Designing a nanobody against a RidA family protein

The binder covers a mostly helical surface of a RidA family protein from Hyphomicrobiales. Small and hydrophobic side chains lie among charged ones on the helices, with polar loops at the edge of the site. Nothing here is measured: both the structures and the effects on binding come from computer prediction.

Target sequence: MNIQRINTRNLPHRGDSVTWNGCVHLSGIMPSDETVSIAEQTADVLREIEAQLANAGTSKAALISATVWLADLDRDFEGFNAVWRGWVDRDNLPARACVQAKLHGKGLLEIAAIAATPPV

Starting nanobody (VHH): EVQLQASGGGLVQPGGSLRLSCAASGIDLSNSVMSWYRQAPGKQREVVATIVNGKIPLYQDSVEGRFTISRDMAKNTVYLQMNSLKPEDTAVYFCNAVDLRHPTIEYWGQGTQVTVSS

Here is the predicted structure of the unmutated complex.
């Protein structure tokens, strides 16, 4: 069974990513600064997604799906989505769900993503 | 109340440069997501560049390294500097804004035509 695990954050309960069967599964990513606007928090989370995809040998061009949880969907959807549209690979749009959830802490969003690995 | 006025389009040869301006009123660039979109004939409108809160630029891959989004806070204006223009960049360019204080409304300016041909 070829399961590859990356855990650079040394968290006791989850890794950064798990790769199996041609797919990279990222753990949910939350903003590092919970005090800034939804737009800045989104940009921060997307930058971290890129970094973790690169660590796992892939990129946003290979995104398959993204699940987006917003703490306040009505307030923050358009600000989130404007930043997302500026960031996403327009030629390789992933499947996306964007819903409201109560999040741990004071962050305004969390994103979990799945990407394909490039062929070897 | 919110008005976006895009200007600076024109006819240019391949390899040339243009600078687009989006003058905004009724919106604060430090609390907004401002974007440039373009629409070529027969194609869907697509985002080209975005600036988050007047500070953080984002670019589509096809223009990264050639286009630069920036702003002048005193003039409340966002710019798109377009260098190394290609015929594929021919489109009507639109300025877009989301005001983070009123985020349920997305604002669009009128387009400015950019034509790149020899």
């Amino acid at each position: 069974m070829n399961i590859q695990r990356i855990n650079t954050r040394n968290l006791p309960h989850r890794g950064d990513s798990v790769t199996w069967n041609g797919c990279v599964h990222l753990s949910g990513i939350m903003p590092s600064d919970e005090t800034v606007s939804i737009a800045e928090q989104t940009a921060d989370v997307l930058r971290e997604i890129e970094a973790q995809l690169a660590n796992a040998g892939t990129s946003k061009a290979a995104l398959i799906s993204a699940t987006v949880w917003l703490a306040d969907l009505d307030r923050d959807f358009e600000g989130f989505n404007a930043v997302w549209r500026g960031w996403v690979d327009r030629d390789n749009l992933p499947a996306r769900a964007c819903v409201q959830a109560k999040l741990h802490g004071k962050g305004l969003l969390e994103i979990a993503a799945i990407a394909a690995t490039p062929p070897v | 109340e919110v008005q976006l006025q895009a200007s600076g389009g024109g006819l240019v040869q391949p390899g040339g440069s243009l600078r687009l301006s989006c003058a905004a009123s009724g919106i604060d660039l430090s609390n907004s997501v401002m974007s440039w979109y373009r629409q070529a004939p027969g194609k869907q409108r697509e985002v080209v560049a975005t600036i988050v809160n007047g500070k953080i630029p984002l670019y589509q891959d096809s223009v990264e390294g050639r286009f630069t989004i920036s702003r002048d806070m005193a003039k409340n204006t966002v710019y798109l500097q377009m260098n190394s223009l290609k015929p594929e960049d021919t489109a009507v360019y639109f300025c877009n804004a989301v005001d983070l204080r009123h985020p349920t409304i997305e604002y669009w300016g009128q387009g400015t035509q950019v034509t790149v041909s020899s």

Residues are numbered sequentially along each chain, without an antibody numbering scheme. All substitutions are in the binder, and residues of the RidA protein are marked as the target's. Each variant is built on and compared with the template, the best design so far.

1. Problem: What does V52->A/L58->Q do in CDR2? Solution: Computed binding drops steeply, and the template stays. In the template, V52 rests against target A39, E40 and V83, and L58 covers target G86. The variant has no reliable pose. Shrinking one hydrophobic side chain and making the other polar probably weakens the packing, though the effects cannot be separated.

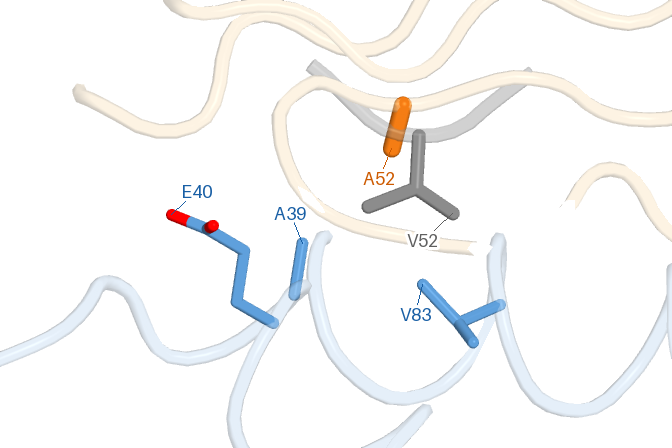
V52->A laid onto the template's pose near target A39, E40 and V83, with the old side chain gray, the new one orange and target residues blue. In every panel, a dashed line is a polar contact in that particular model; a bond that most other predictions lack is treated as absent in the text.

2. Problem: How does I56->V/E106->Q fare? Solution: It is a much poorer predicted binder and is dropped. I56 in CDR2 lies against target A43, while E106 in CDR3 forms a salt bridge with target R85 near the like-charged target E78. Valine has less reach, and glutamine gives up the salt bridge along with any repulsion. Either could explain why no convincing pose emerges.

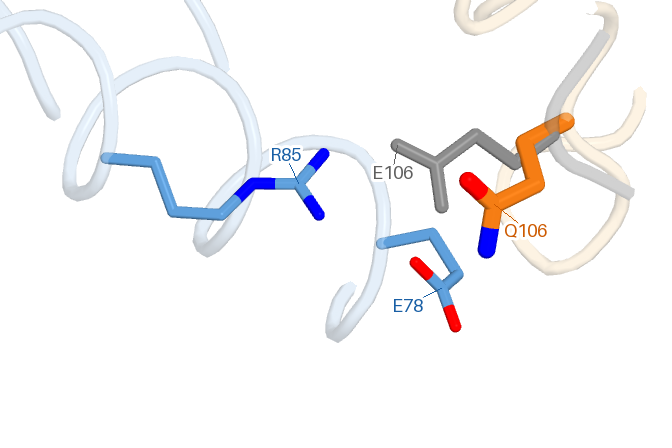
E106->Q laid onto the template's pose, beside target E78 and R85.

3. Problem: What happens with L58->F alone? Solution: The modelled interface improves, and this variant becomes the template. Leucine packed only against target G86, whereas phenylalanine also reaches target A43, V83 and W87. The binder's P57 backbone gains a hydrogen bond to target R47. Glycine and alanine leave room on a helical surface, and the broad ring appears to fill it.

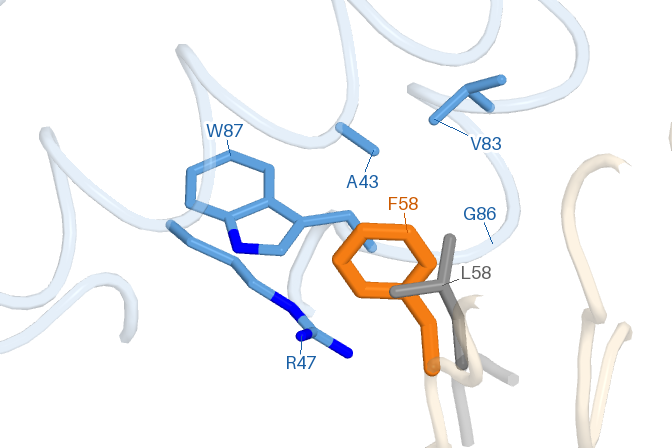
L58->F among target A43, R47, V83, G86 and W87.

4. Problem: What follows from N31->D/N53->G/G54->R/F58->L? Solution: The set is expected to reduce affinity and is not kept. Position 31 in CDR1 makes no steady contact either way. In CDR2, G53 loses the asparagine's hydrogen bonds to target S37 and E40, and R54 only grazes that glutamate. L58 meets target A43, R47 and W87 but leaves V83 and G86. The pose shifts, bringing binder T50 onto target G86 but breaking the hydrogen bond from framework Y37 to target R85. No single substitution can be blamed.

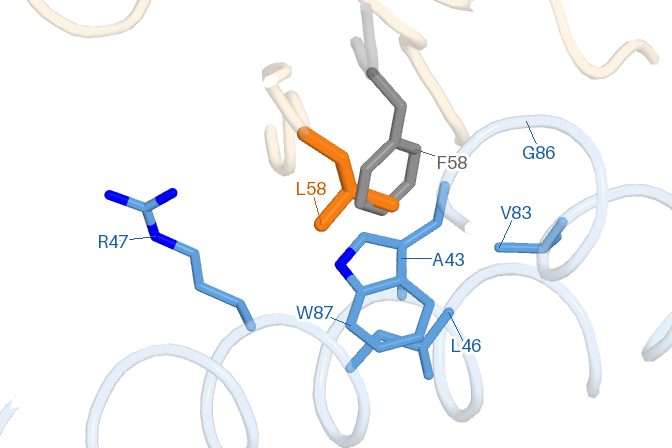
F58->L with target A43, R47, V83, G86 and W87.

5. Problem: Where does V52->L/F58->H lead? Solution: Predicted binding falls sharply, with no dependable pose, so the template stands. Leucine may be too long for the place valine occupies against target A39, E40 and V83. Histidine keeps a ring at 58, but a smaller, more polar one that may suit the patch around target V83 and W87 less well.

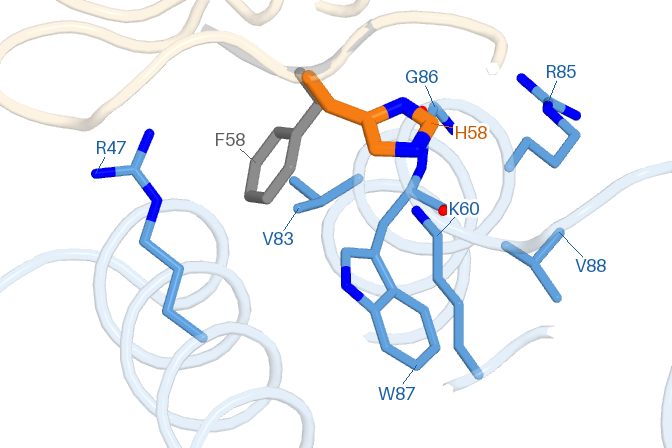
F58->H laid onto the template's pose, near target V83, G86 and W87.

6. Problem: What is the effect of V33->L/T50->E/N53->G/E106->F? Solution: The modelled interface deteriorates badly, and the variant is discarded. In the template, V33 in CDR1 sits on target A82 and V83, and T50 in CDR2 brushes target G86. The variant adds bulk and charge there, and removes the side chains that bond to target S37, E40 and R85. Without a trustworthy pose, the cause remains open.

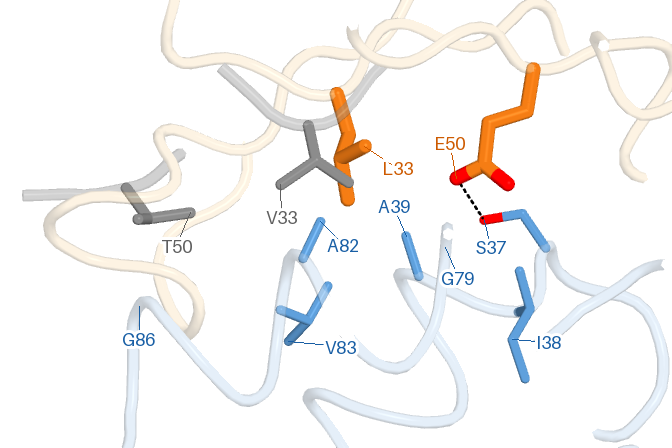
V33->L and T50->E with target A82, V83 and G86 among the residues drawn.

7. Problem: How does Y59->K/P103->T compare? Solution: It is predicted to diminish binding greatly and is set aside. Y59 in CDR2 only skims target G86, and P103 in CDR3 only skims target R75, E78 and G79. Such light contacts do not explain the loss of a credible pose, although proline may help hold the loop's shape.

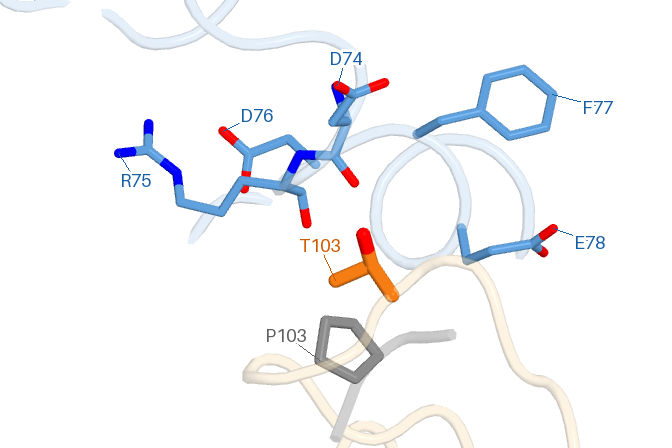
P103->T laid beside the target stretch from D74 to E78.

8. Problem: What comes of V33->F/P57->V? Solution: Computed binding goes far down, leaving the template in place. No pose is well supported. A ring may not fit where V33 meets target A82 and V83. Replacing P57 could also loosen the CDR2 backbone that hydrogen-bonds to target R47.

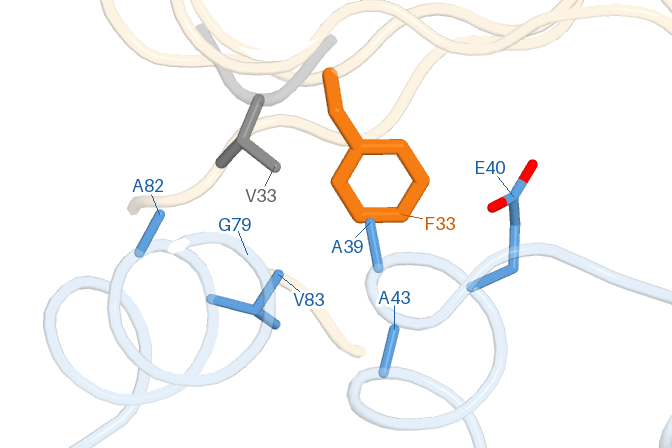
V33->F with target A39, A82 and V83 among its neighbours.

9. Problem: What does H102->N do in CDR3? Solution: Predicted binding is essentially unchanged, and the template is retained. Neither histidine nor asparagine makes steady contact with the target here, which fits the neutral result.

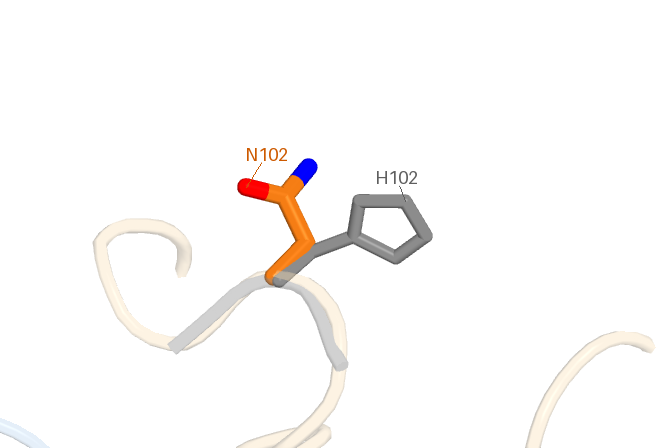
H102->N, with no target residue close enough to be drawn.

10. Problem: How does N31->D/R101->K/T104->S/I105->K fare? Solution: The set is expected to enhance affinity, and all of it enters the template. Positions 31, 101 and 105 have no steady contact before or after. T104 merely brushed target E78, but S104 hydrogen-bonds to the backbone of target R75, including through its own backbone. Binder V98 now packs against target E78, and H102 against target R75. The smaller serine may let CDR3 settle closer, though its contribution is not isolated.

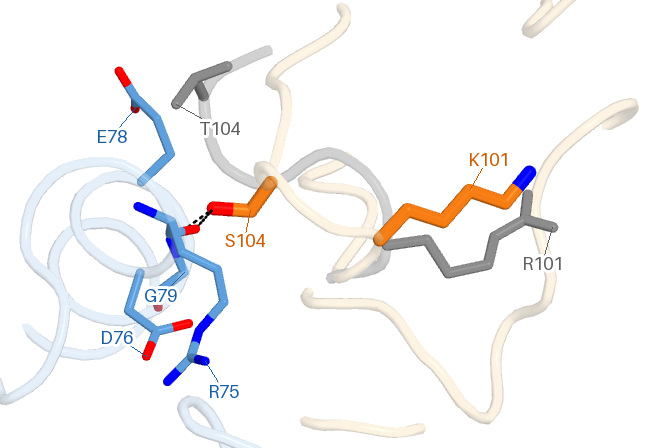
T104->S and R101->K near target R75, E78 and G79, with the old binder laid onto the new pose.

11. Problem: What happens with I56->L/S104->V? Solution: This is a far poorer predicted binder with no settled pose, and it is dropped. Leucine changes the shape presented to target A43. Valine lacks serine's hydroxyl, and its branching may hinder the close approach to the backbone of target R75. Either change could be responsible.

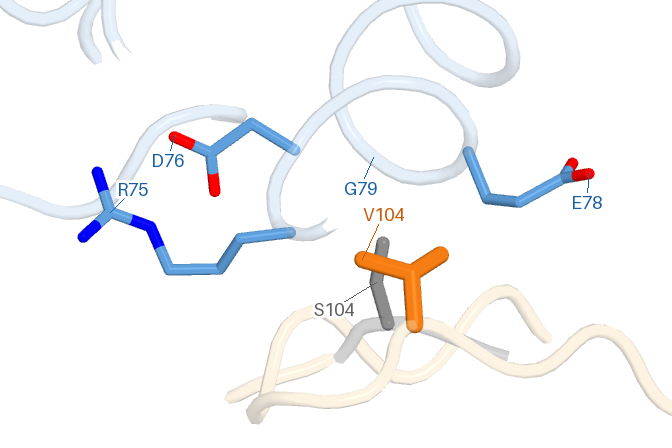
S104->V laid onto the template's pose, near target R75, E78 and G79.

12. Problem: What is the result of N53->K/P103->M? Solution: Computed binding plunges, so the template stays. N53 hydrogen-bonds to target E40, and P103 lightly touches target D74 and R75. Lysine might seem a natural partner for the glutamate, but no reliable pose forms. Its length, or the loss of proline's rigidity, may outweigh any attraction.

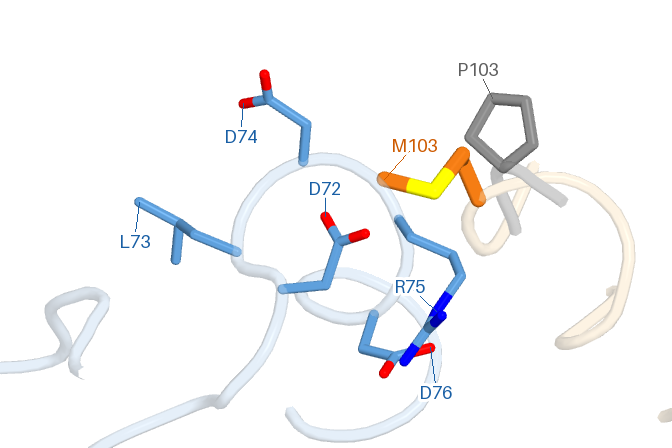
P103->M laid onto the template's pose, near target D74 and R75.

13. Problem: Where does F58->P/H102->S lead? Solution: The modelled interface deteriorates severely, and neither substitution is kept. F58 spans target A43, R47, V83, G86 and W87, while H102 leans on target R75. Proline cannot cover the same area and may distort CDR2, a plausible reason why no convincing pose is found, although the serine may contribute.

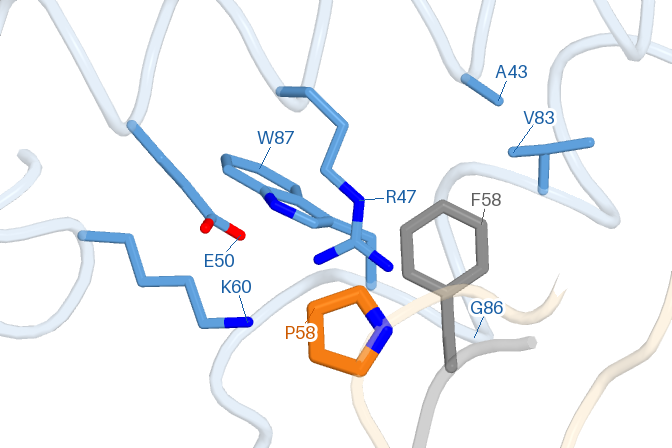
F58->P laid onto the template's pose, near target A43, R47, V83, G86 and W87.

14. Problem: What does P103->F do alone? Solution: It is predicted to diminish binding and is not adopted. Proline grazed target D74 and R75, but phenylalanine finds no steady contact. Binder H102 also comes off target R75, and S104 loses its backbone-to-backbone hydrogen bond with that residue. Proline therefore seems to position its neighbours, which also fits the threonine and methionine variants.

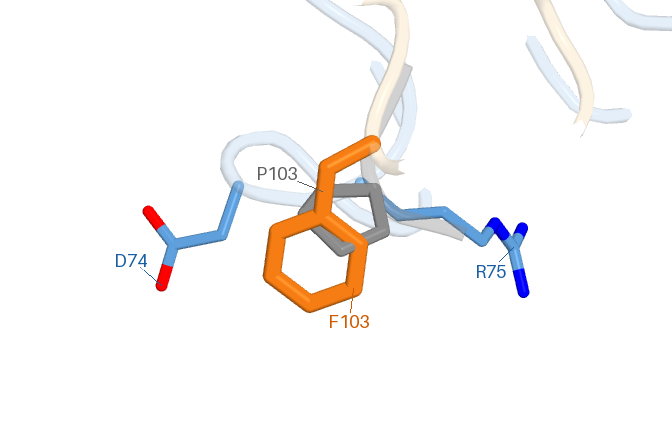
P103->F near target D74 and R75.

15. Problem: How does N53->G/H102->N compare? Solution: Computed binding goes up, and the pair joins the template. G53 gives up the hydrogen bond to target E40 and retains only a faint touch, while N102 no longer packs against target R75. These lost contacts do not explain the gain. Glycine may ease the CDR2 turn, but H102->N was tested alone only on an earlier template, so the credit is uncertain.

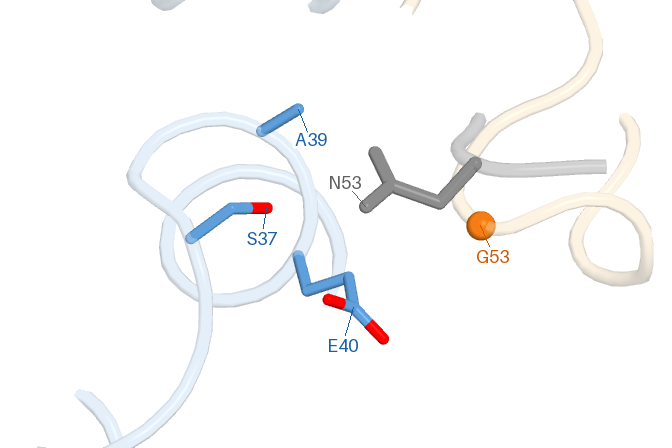
N53->G beside target S37, A39 and E40.

16. Problem: What follows from E106->H? Solution: It is expected to reduce affinity greatly, and the template stands. The salt bridge to target R85 disappears, and the pose shifts so that histidine hydrogen-bonds to target E40. Binder Y37 loses target R85, framework E46 leaves target R90, and F58 comes off target G86. The salt bridge appears to fix the binder's orientation, consistent with the glutamine and phenylalanine variants.

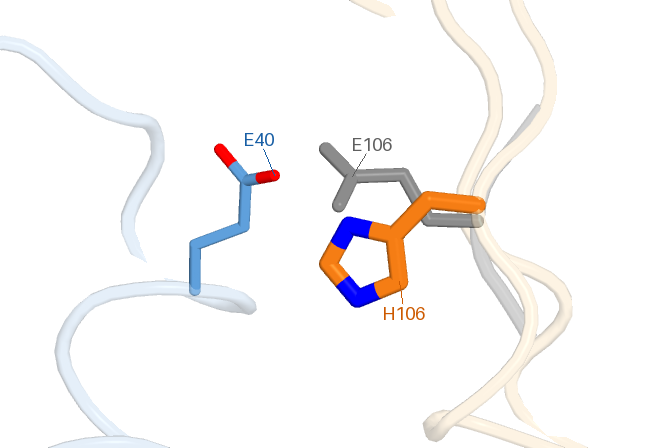
E106->H near target E40, with the old binder laid onto the new pose.

17. Problem: What is the effect of N96->E in CDR3? Solution: The variant is a poorer predicted binder and is left behind. Asparagine hardly reached target R85, and glutamate forms a salt bridge with it. However, binder S104 loses its backbone-to-backbone hydrogen bond to target R75. Another acid at an arginine already paired with binder E106 may pull CDR3 out of position.

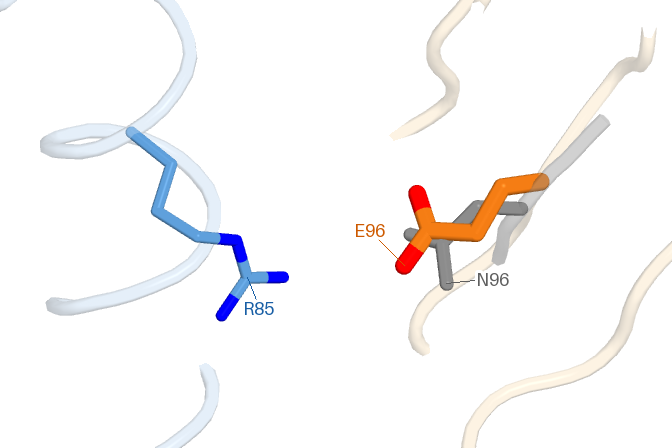
N96->E beside target R85.

18. Problem: What comes of S30->D/D31->N/F58->L/K101->R? Solution: Predicted binding goes down, and the template is retained. Positions 30, 31 and 101 make no steady contact in either form. L58 keeps target G86 but gives up target A43, V83 and W87. That loss is the likeliest cause, since variant 3 isolates the opposite substitution.

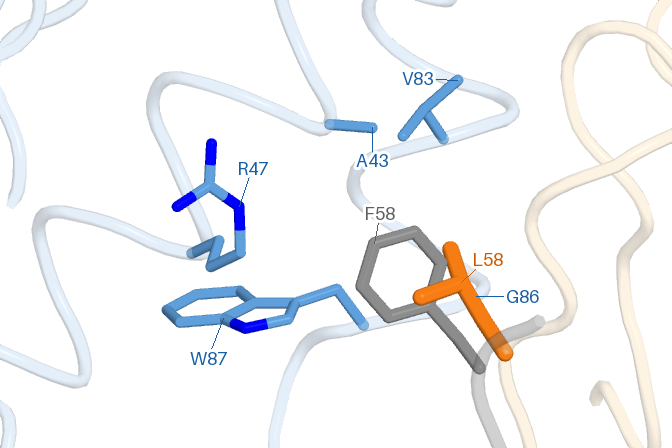
F58->L among target A43, R47, V83, G86 and W87.

The best design overall is variant 15, which carries N31->D/N53->G/L58->F/R101->K/H102->N/T104->S/I105->K. It is a far better predicted binder than the starting nanobody, although its modelled interface is only moderately certain.

Final sequence: EVQLQASGGGLVQPGGSLRLSCAASGIDLSDSVMSWYRQAPGKQREVVATIVGGKIPFYQDSVEGRFTISRDMAKNTVYLQMNSLKPEDTAVYFCNAVDLKNPSKEYWGQGTQVTVSS

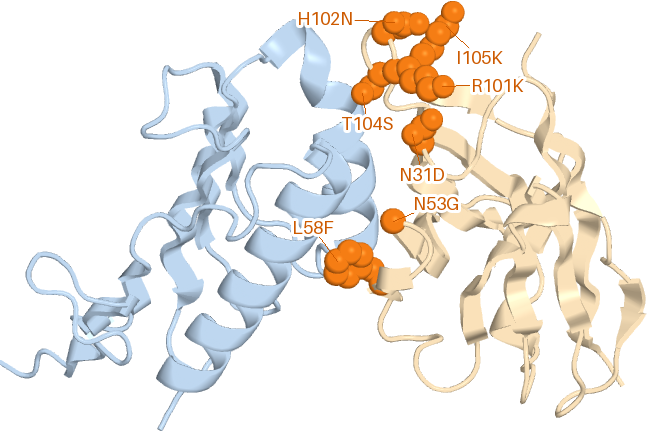
The whole final complex, with the target pale blue, the binder pale orange and side chains that differ from the start as orange spheres.

The predictions favor a hydrophobic centre fitted closely to the target's helices. Its best-supported feature is phenylalanine at binder position 58, covering target A43, V83, G86 and W87. Around it, V33 meets target A82 and V83, V52 meets target A39, E40 and V83, and I56 meets target A43. Variants that reshape these aliphatic side chains all do poorly in prediction, though always with other substitutions present. Binder V47, V98 and L100 complete the packing.

At the rim, the predictions favor an acid at binder position 106 which, with Y37, holds target R85, while framework E46 pairs with target R90. In CDR3 they favor proline at 103 and a small serine at 104 that can approach the target backbone at R75 and G79. Glycine is accommodated at 53. They argue against smaller or polar residues at 58, extra bulk at 33 or 52, replacing P103 or E106, and adding an acid at 96, where a new salt bridge comes at the cost of a backbone hydrogen bond.